# Designing a helical minibinder for an AA1-like domain

A binder to the open face of a β-sheet has to cover exposed nonpolar side chains while accommodating the polar and charged groups among them, which are costly to take out of water. This site on an AA1-like domain-containing protein from Pleosporineae poses that problem: its strands mix serine and threonine with hydrophobic residues, and the adjoining loops carry several aspartates.

Target sequence: MRFSAAILALAASASAVAVPRAGGDYWDVSVSTYDDSSIVTTVSAHFHSEANPDNSRFGSRFTCIIDDKPTPNWCDHNGVSADWDGKIVKLSQHVEKPDPATVFGEGEVVLEYSEYNKASYGYGTIQVSKAIA

Starting 76-residue minibinder: DEKDEIFSNIMIYNPEAAKTFVRAFRRVAEQPPSDLTEADLEAALAELRGVPGLSDEELAVLLEKFRELFERRISQ

Modelled complex:
């Protein structure tokens, strides 16, 4: 006879903790626009990977300028990109671990107006949904 | 690195810095790369030095990021 309560609890806990990739790689994202925001939206992203923590602890933050009447969007890093359509952020980033790849993700970021800064800010978490080596 | 974090914080939390940076970037980006001169860069940097509310370290990062942007543009 098994240790029914303890073993079942551990098995259930193991099954509940069995990780889908939803909690794997993601970005924390900040979006900012301003009262004269027809000029600029900035997107800042910080990459996180539990499986490869080095990707998230060193130099994995980047900032892009998104402009509706542009010249191409500009990012302060090579190997990254961001796009913003007023609702959805789309991200890509080159990562080195475990093997070099470009990772992609997208998601909605809801902006809230700050009268203090005369600016709108949004924060979100965007899951990696695709990787291409 | 620390410079990327400093730059992102400037661009998120300092509206005047962000708007000035983008304005300067637009002026550079609207010209053919062959028309850009050192004077264009120096004018943009002077405008950025006028942004209020930056520490010496923050300003240094902002200027460095703009130089990198400018250099990338003229190397197209």
């Amino acid at each position: 006879m098994r240790f029914s309560a303890a073993i079942l609890a551990l098995a259930a806990s193991a099954s509940a903790v069995a990780v889908p990739r939803a909690g794997g790689d993601y970005w924390d994202v900040s979006v900012s626009t301003y009262d004269d925001s027809s000029i600029v939206t900035t997107v800042s992203a910080h990459f996180h990977s539990e499986a490869n923590p080095d990707n998230s602890r060193f130099g994995s933050r980047f900032t892009c300028i998104i402009d509706d009447k542009p010249t191409p969007n500009w990012c302060d890093h090579n190997g990254v990109s961001a796009d913003w359509d007023g609702k959805i952020v789309k991200l890509s980033q080159h990562v080195e671990k475990p093997d070099p790849a470009t990772v992609f993700g997208e998601g909605e970021v809801v902006l809230e107006y700050s009268e203090y800064n005369k600016a709108s800010y949004g924060y979100g978490t965007i899951q990696v949904s695709k990787a291409i080596a | 690195d620390e410079k990327d974090e400093i730059f992102s914080n400037i661009m998120i939390y300092n509206p005047e810095a962000a708007k000035t940076f983008v304005r300067a970037f637009r002026r550079v980006a609207e010209q053919p790369p062959s028309d850009l001169t050192e004077a264009d860069l120096e004018a943009a940097l002077a405008e950025l030095r006028g942004v209020p509310g930056l520490s010496d370290e923050e300003l240094a990062v902002l200027l460095e990021k703009f130089r990198e942007l400018f250099e990338r543009r003229i190397s197209q």

All structures and binding effects described here come from computation rather than experiment. Each design is made from the best one so far, called the template, and is compared with it.

## Helix 1 and the sheet face

For the I12Y variant, the predicted binding affinity holds about steady. The binder's Ile12 lies against the target's Ser30 and Ser44. Tyrosine keeps the first contact and trades the second for the target's Tyr121, while binder Met11 loses touch with target Thr63. The gain and losses may roughly cancel, and the template keeps isoleucine.

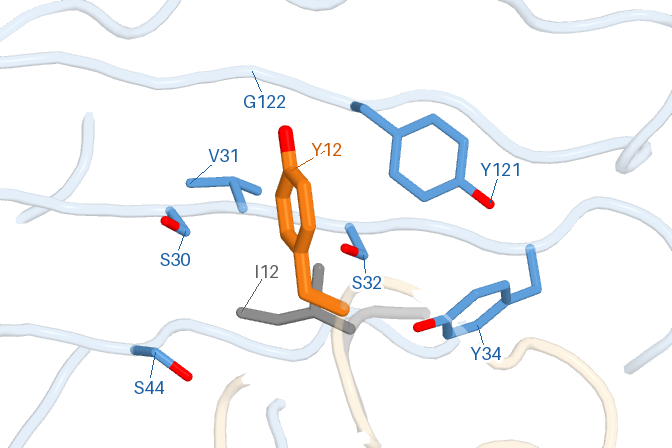
I12Y, with the old side chain in gray, the new one in orange, and target residues including Ser30, Ser44 and Tyr121 in blue. In every panel, a dashed line is a polar contact in that particular model; some don't hold up in repeat predictions, and the text doesn't count them.

For the binder carrying E5W, F7S and A29Q, the modelled association is strongly disfavored relative to the template. In the template's helix 1, Glu5 meets target Arg61, and Phe7 meets target Thr63, Trp74 and Asp76. Ala29, in binder helix 2, only grazes target Thr71. The mutant cannot be placed reliably, so its contacts are unknown. Losing the Phe7 ring is a plausible cause, but this design does not separate the three mutations, and none is kept.

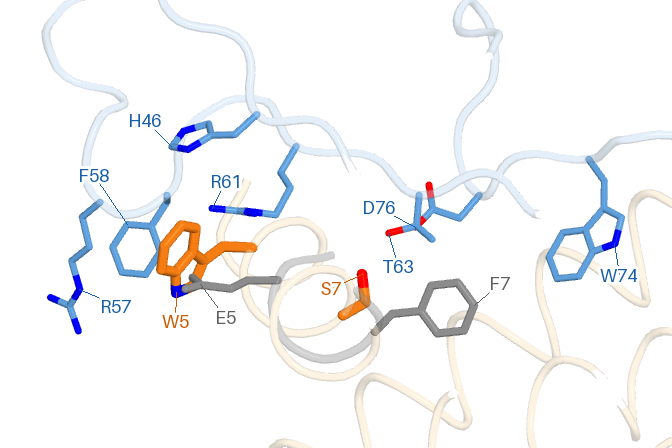
E5W and F7S, with target residues including Arg61, Thr63, Trp74 and Asp76.

Y13H leaves the binder's predicted hold on the target tighter than the template's. Neither tyrosine nor histidine at this helix 1 position makes a lasting contact with the target, so the contacts do not explain the gain. This design becomes the template.

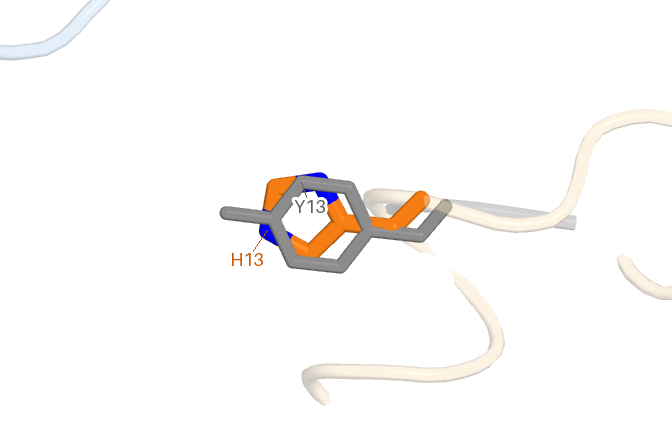
Y13H, with no target residue near enough to be drawn.

For the F7Q variant, the computed affinity declines sharply. Binder Phe7 spans Thr63 on a target strand and Trp74 and Asp76 on a target loop, and with glutamine in its place no dependable binding arrangement emerges. A flexible polar amide probably cannot replace the broad nonpolar face of the ring. Phe7 stays.

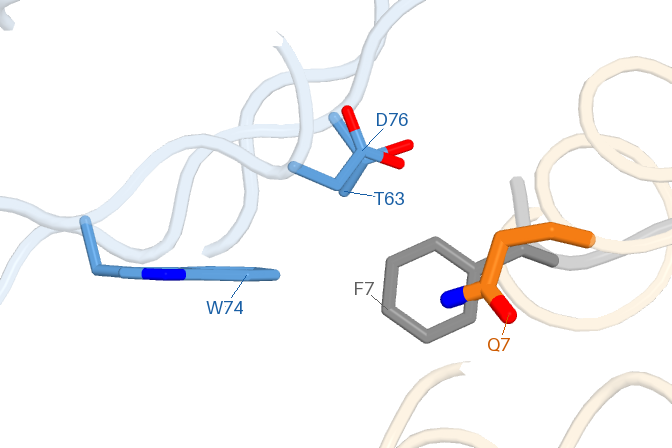
F7Q beside the target's Thr63, Trp74 and Asp76.

With S8D, association is predicted to be strongly disfavored relative to the template. Binder Ser8 hydrogen-bonds to target Ser44 and rests against target Arg61. Aspartate keeps the arginine contact and bonds to target Thr63 instead, but brings a negative charge close to target Asp76. Binder Phe21 and Phe25 also lose their respective contacts with target Trp74 and Thr71. Charge repulsion and the cost of desolvating a carboxylate are likely contributors, and the mutation is dropped.

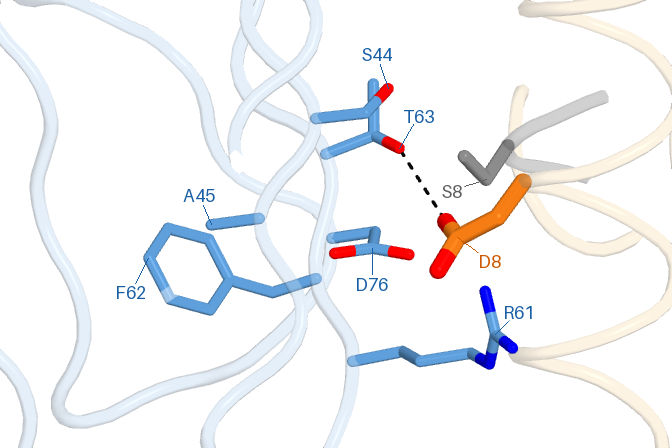
S8D among target residues including Ser44, Arg61, Thr63 and Asp76.

## Helix 2 and the surface around target Ile65

R26G leaves the modelled hold on the target far looser. Binder Arg26 lies against target Asp67 and forms a salt bridge with it, whereas glycine makes no persistent contact. Binder Phe25 also parts from target Thr71, and binder Arg72 from target Trp74. The lost charge pair probably matters, and glycine may weaken the helix too. The template keeps arginine.

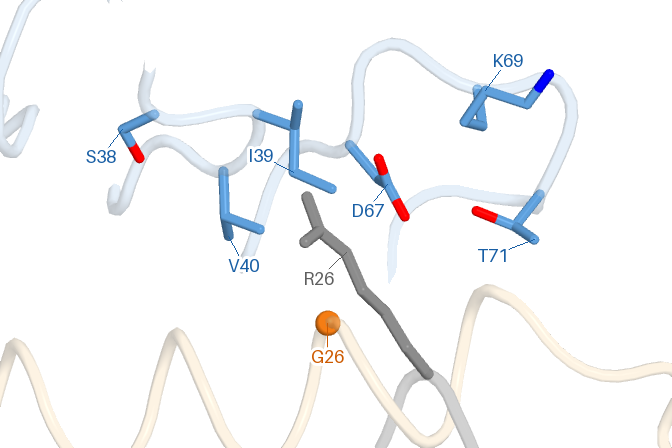
R26G, with target residues including Ser38, Asp67 and Thr71.

For the F21I variant, the expected affinity declines. Binder Phe21 reaches both Ile65 and Trp74 of the target, but isoleucine holds on to neither. The binder's Phe25 and Arg72 again lose their contacts with target Thr71 and Trp74. Hydrophobicity alone seems insufficient when the side chain is shorter and branches near the backbone, and Phe21 is retained.

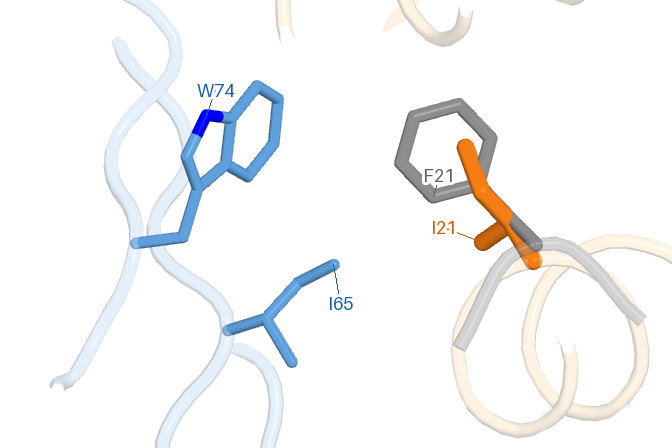
F21I beside the target's Ile65 and Trp74.

For the binder carrying F25Y, the computed association is disfavored relative to the template. Binder Phe25 sits against target Thr71 and Trp74, while tyrosine meets target Ile65 and Asp67 and hydrogen-bonds to the backbone of target Pro72. New polar contacts appear elsewhere, including a salt bridge from binder Arg23 to target Asp36, but binder Val22 loses target Ile65. The added bonds apparently do not repay the lost packing, so the template stands.

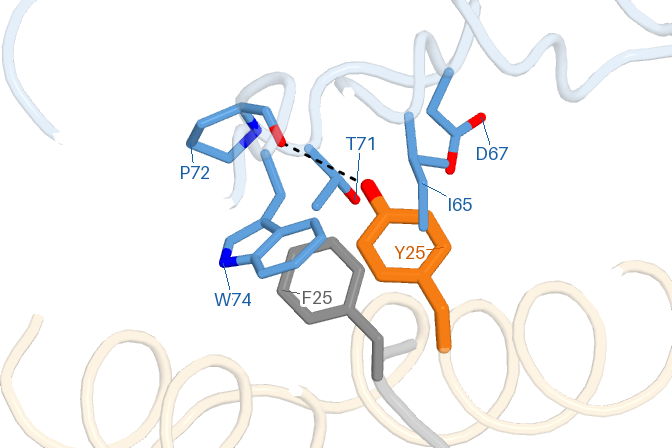
F25Y with the target's Ile65, Asp67, Thr71, Pro72 and Trp74.

## Across the sheet and its flanking loops

Together, M11I, F21M and K65N leave the predicted hold far looser. Binder Met11 touches target Thr63 and Ile65 and makes a backbone hydrogen bond to target Tyr34. Isoleucine keeps only Thr63 of these and adds target Thr42. Methionine at binder position 21 preserves the contacts of the ring, although binder Phe25 loses target Thr71. In helix 4, Asn65 gives up lysine's salt bridge to target Asp76 and only brushes that loop. The loss cannot be assigned to one mutation, and all are discarded.

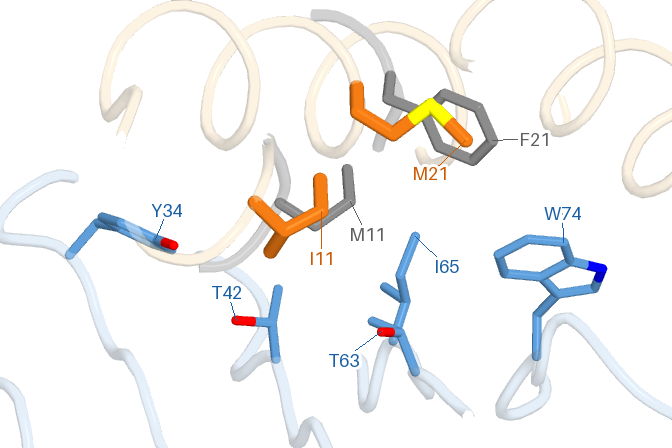
M11I and F21M with the target's Tyr34, Thr42, Thr63, Ile65 and Trp74.

For the variant combining I12Y, K19R and F21L, the modelled affinity declines. In this template, Ile12 nestles among target Ser30, Val31, Thr42 and Ser44, with a backbone hydrogen bond to target Ser32. Tyrosine touches only target Tyr121. Binder Leu21 keeps target Ile65 but misses Trp74, and binder Ser8 loses target Arg61. In exchange, Arg19 adds a salt bridge to the binder's existing contact with target Asp36, and binder Arg26 bonds to target Ser38. Lost packing may outweigh these gains, though the effects are not separated. The template is unchanged.

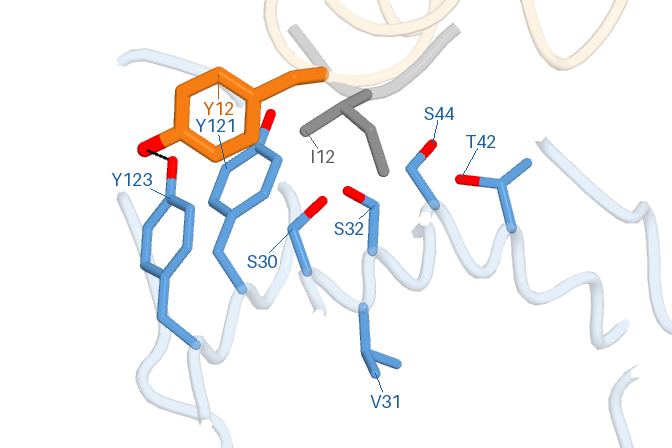
I12Y with target residues including Ser30, Val31, Ser32, Thr42, Ser44 and Tyr121.

With K65R, the predicted association is disfavored relative to the template. Lysine and arginine at this helix 4 position both form a salt bridge with target Asp76, so the contacts leave the difference unexplained. Lysine stays.

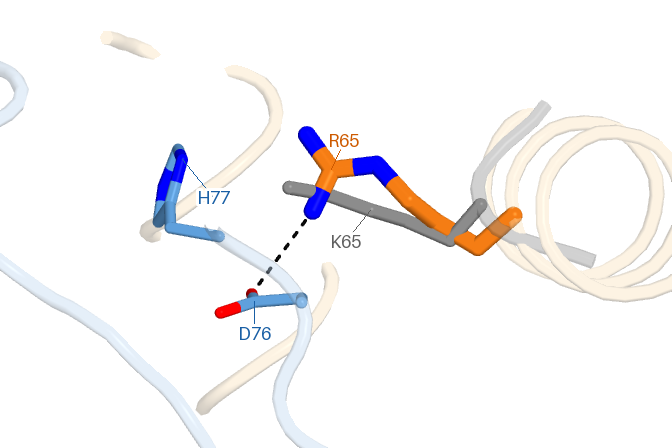
K65R beside the target's Asp76 and His77.

M11N, K19R and R26S together leave the computed hold far looser, and the binder sits differently on the target. Binder residue 11 leaves target Tyr34, Thr63 and Ile65 and merely skims Asn73 and Trp74. Binder residue 19 moves from target Asp36 to Asp76. Binder Ser26 lacks the salt bridge to target Asp67 and lies at the fringe of target Thr42 and Thr63. Removing a nonpolar contact and a charge pair at once may undo the original placement. None of the three is carried forward.

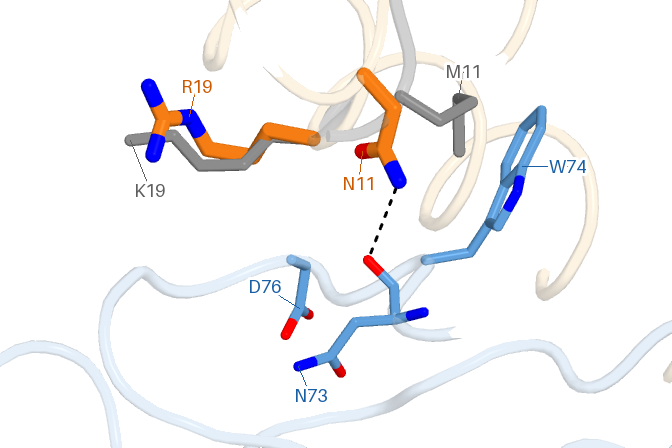
M11N and K19R, with the old binder overlaid on the new pose near the target's Asn73, Trp74 and Asp76.

## The interface rim and the loop bearing target Trp74

For the D4Y variant, the predicted affinity declines steeply. Asp4, early in binder helix 1, hydrogen-bonds to target His77 despite lying near the like charge of target Asp76. Tyrosine touches both residues but loses that bond, while binder Ser8 gains one to target Thr63. The histidine bond may be worth more than relief from repulsion, or the ring may be too bulky here. Asp4 remains.

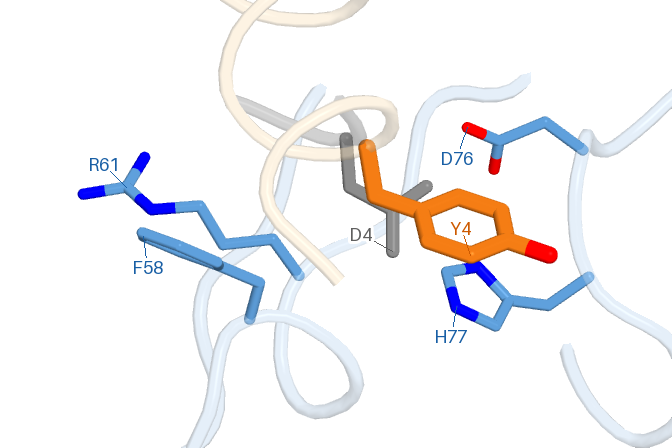
D4Y with the target's Phe58, Arg61, Asp76 and His77.

For the binder carrying A29K, association is expected to be disfavored relative to the template. Binder Ala29 scarcely reaches target Thr71, whereas lysine hydrogen-bonds to it and to the backbone of target Pro72, and forms a salt bridge with target Asp67. However, binder Arg26 loses its own bridge to Asp67 while gaining contact with target Ile39, and binder Phe21 and Phe25 lose target Trp74 and Thr71, respectively. The lysine seems to compete for a partner already in use, and it is not kept.

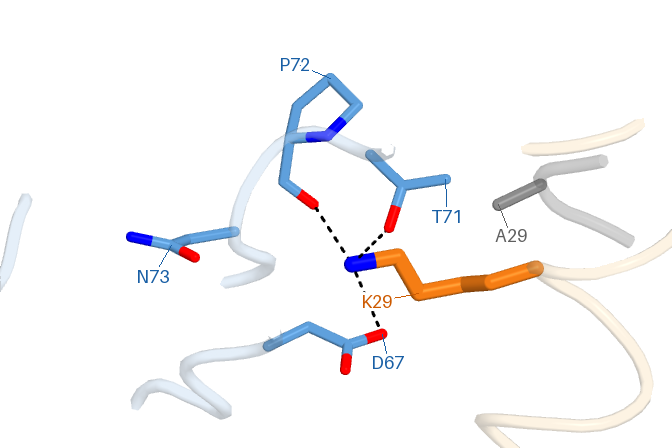
A29K with the target's Asp67, Thr71, Pro72 and Asn73.

L69M leaves the modelled hold tighter than the template's. Both side chains at this helix 4 position rest against target Trp74. Flexible, sulfur-containing methionine may fit the indole ring better, although the contacts themselves show no difference. This design, carrying Y13H and L69M, becomes the template.

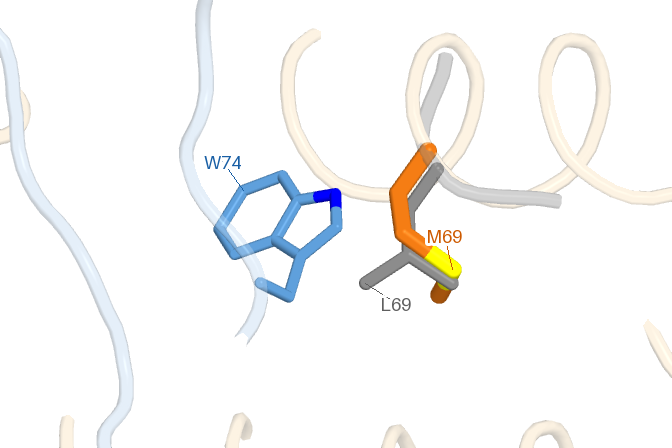
L69M beside the target's Trp74.

For the variant with D1S, S8A and P32K, the predicted affinity improves. Binder Ser8 only skims target Ser44 and Thr63 in this template, and alanine settles against target Arg61. In the binder's loops, Ser1 brushes target Phe58 and Gly59 where aspartate had no lasting contact, and position 32 has none before or after. Salt bridges form from binder Glu5 to target Arg61 and from binder Arg23 to target Asp36, whose backbone also bonds to binder Arg26. Binder Met11 and Ile12 lose their backbone hydrogen bonds to the target, and Met11 also loses target Thr63. Small, helix-favoring alanine may help, but no mutation can be credited alone. All three are kept.

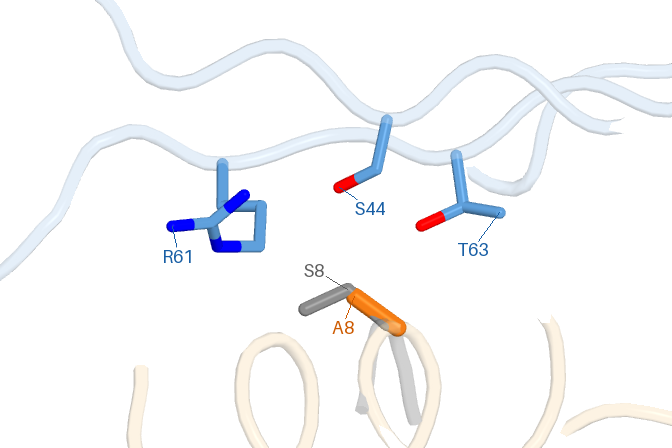
S8A with the target's Ser44, Arg61 and Thr63.

## The whole interface

The best design carries D1S, S8A, Y13H, P32K and L69M. It is predicted to bind far better than the starting design, and its interface is modelled with confidence.

Final sequence: SEKDEIFANIMIHNPEAAKTFVRAFRRVAEQKPSDLTEADLEAALAELRGVPGLSDEELAVLLEKFREMFERRISQ

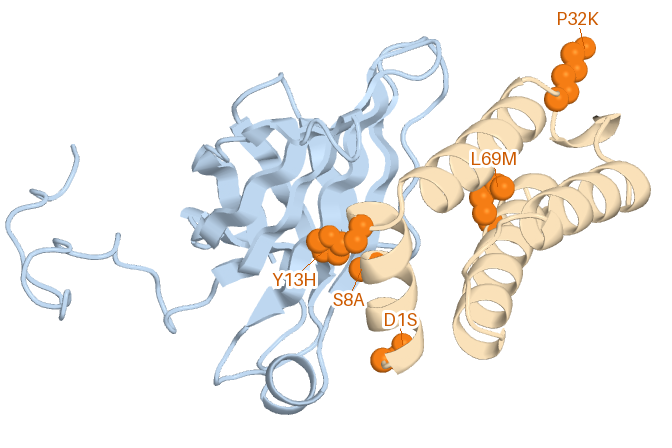
The final complex, with the target in pale blue, the binder in pale orange, and side chains that differ from the start as orange spheres.

The predictions favor a nonpolar center over the target's Ile65 and Trp74. The binder supplies it with phenylalanines at 7, 21 and 25, supported by Met11 and Val22, with methionine preferred to leucine at 69. Binder Ile12 covers the neighboring strands, where tyrosine alone brings no gain. Position 8 appears to suit a small, uncharged side chain, and histidine is favored over tyrosine at 13 for reasons the contacts do not reveal.

Around that center, the predictions favor specific polar partners: binder Asp4 for target His77, binder Arg26 for target Asp67, and binder Lys65 for target Asp76. The best design also pairs its Glu5 with target Arg61 and its Arg23 with target Asp36. On the binder, the predictions argue against a polar residue at 7, aspartate at 8, isoleucine at 21, tyrosine at 4 or 25, removal of Arg26, lysine at 29 and arginine at 65. Extra hydrogen bonds and salt bridges are no guarantee of better predicted binding, especially when they come at the expense of aromatic packing on the target's Trp74.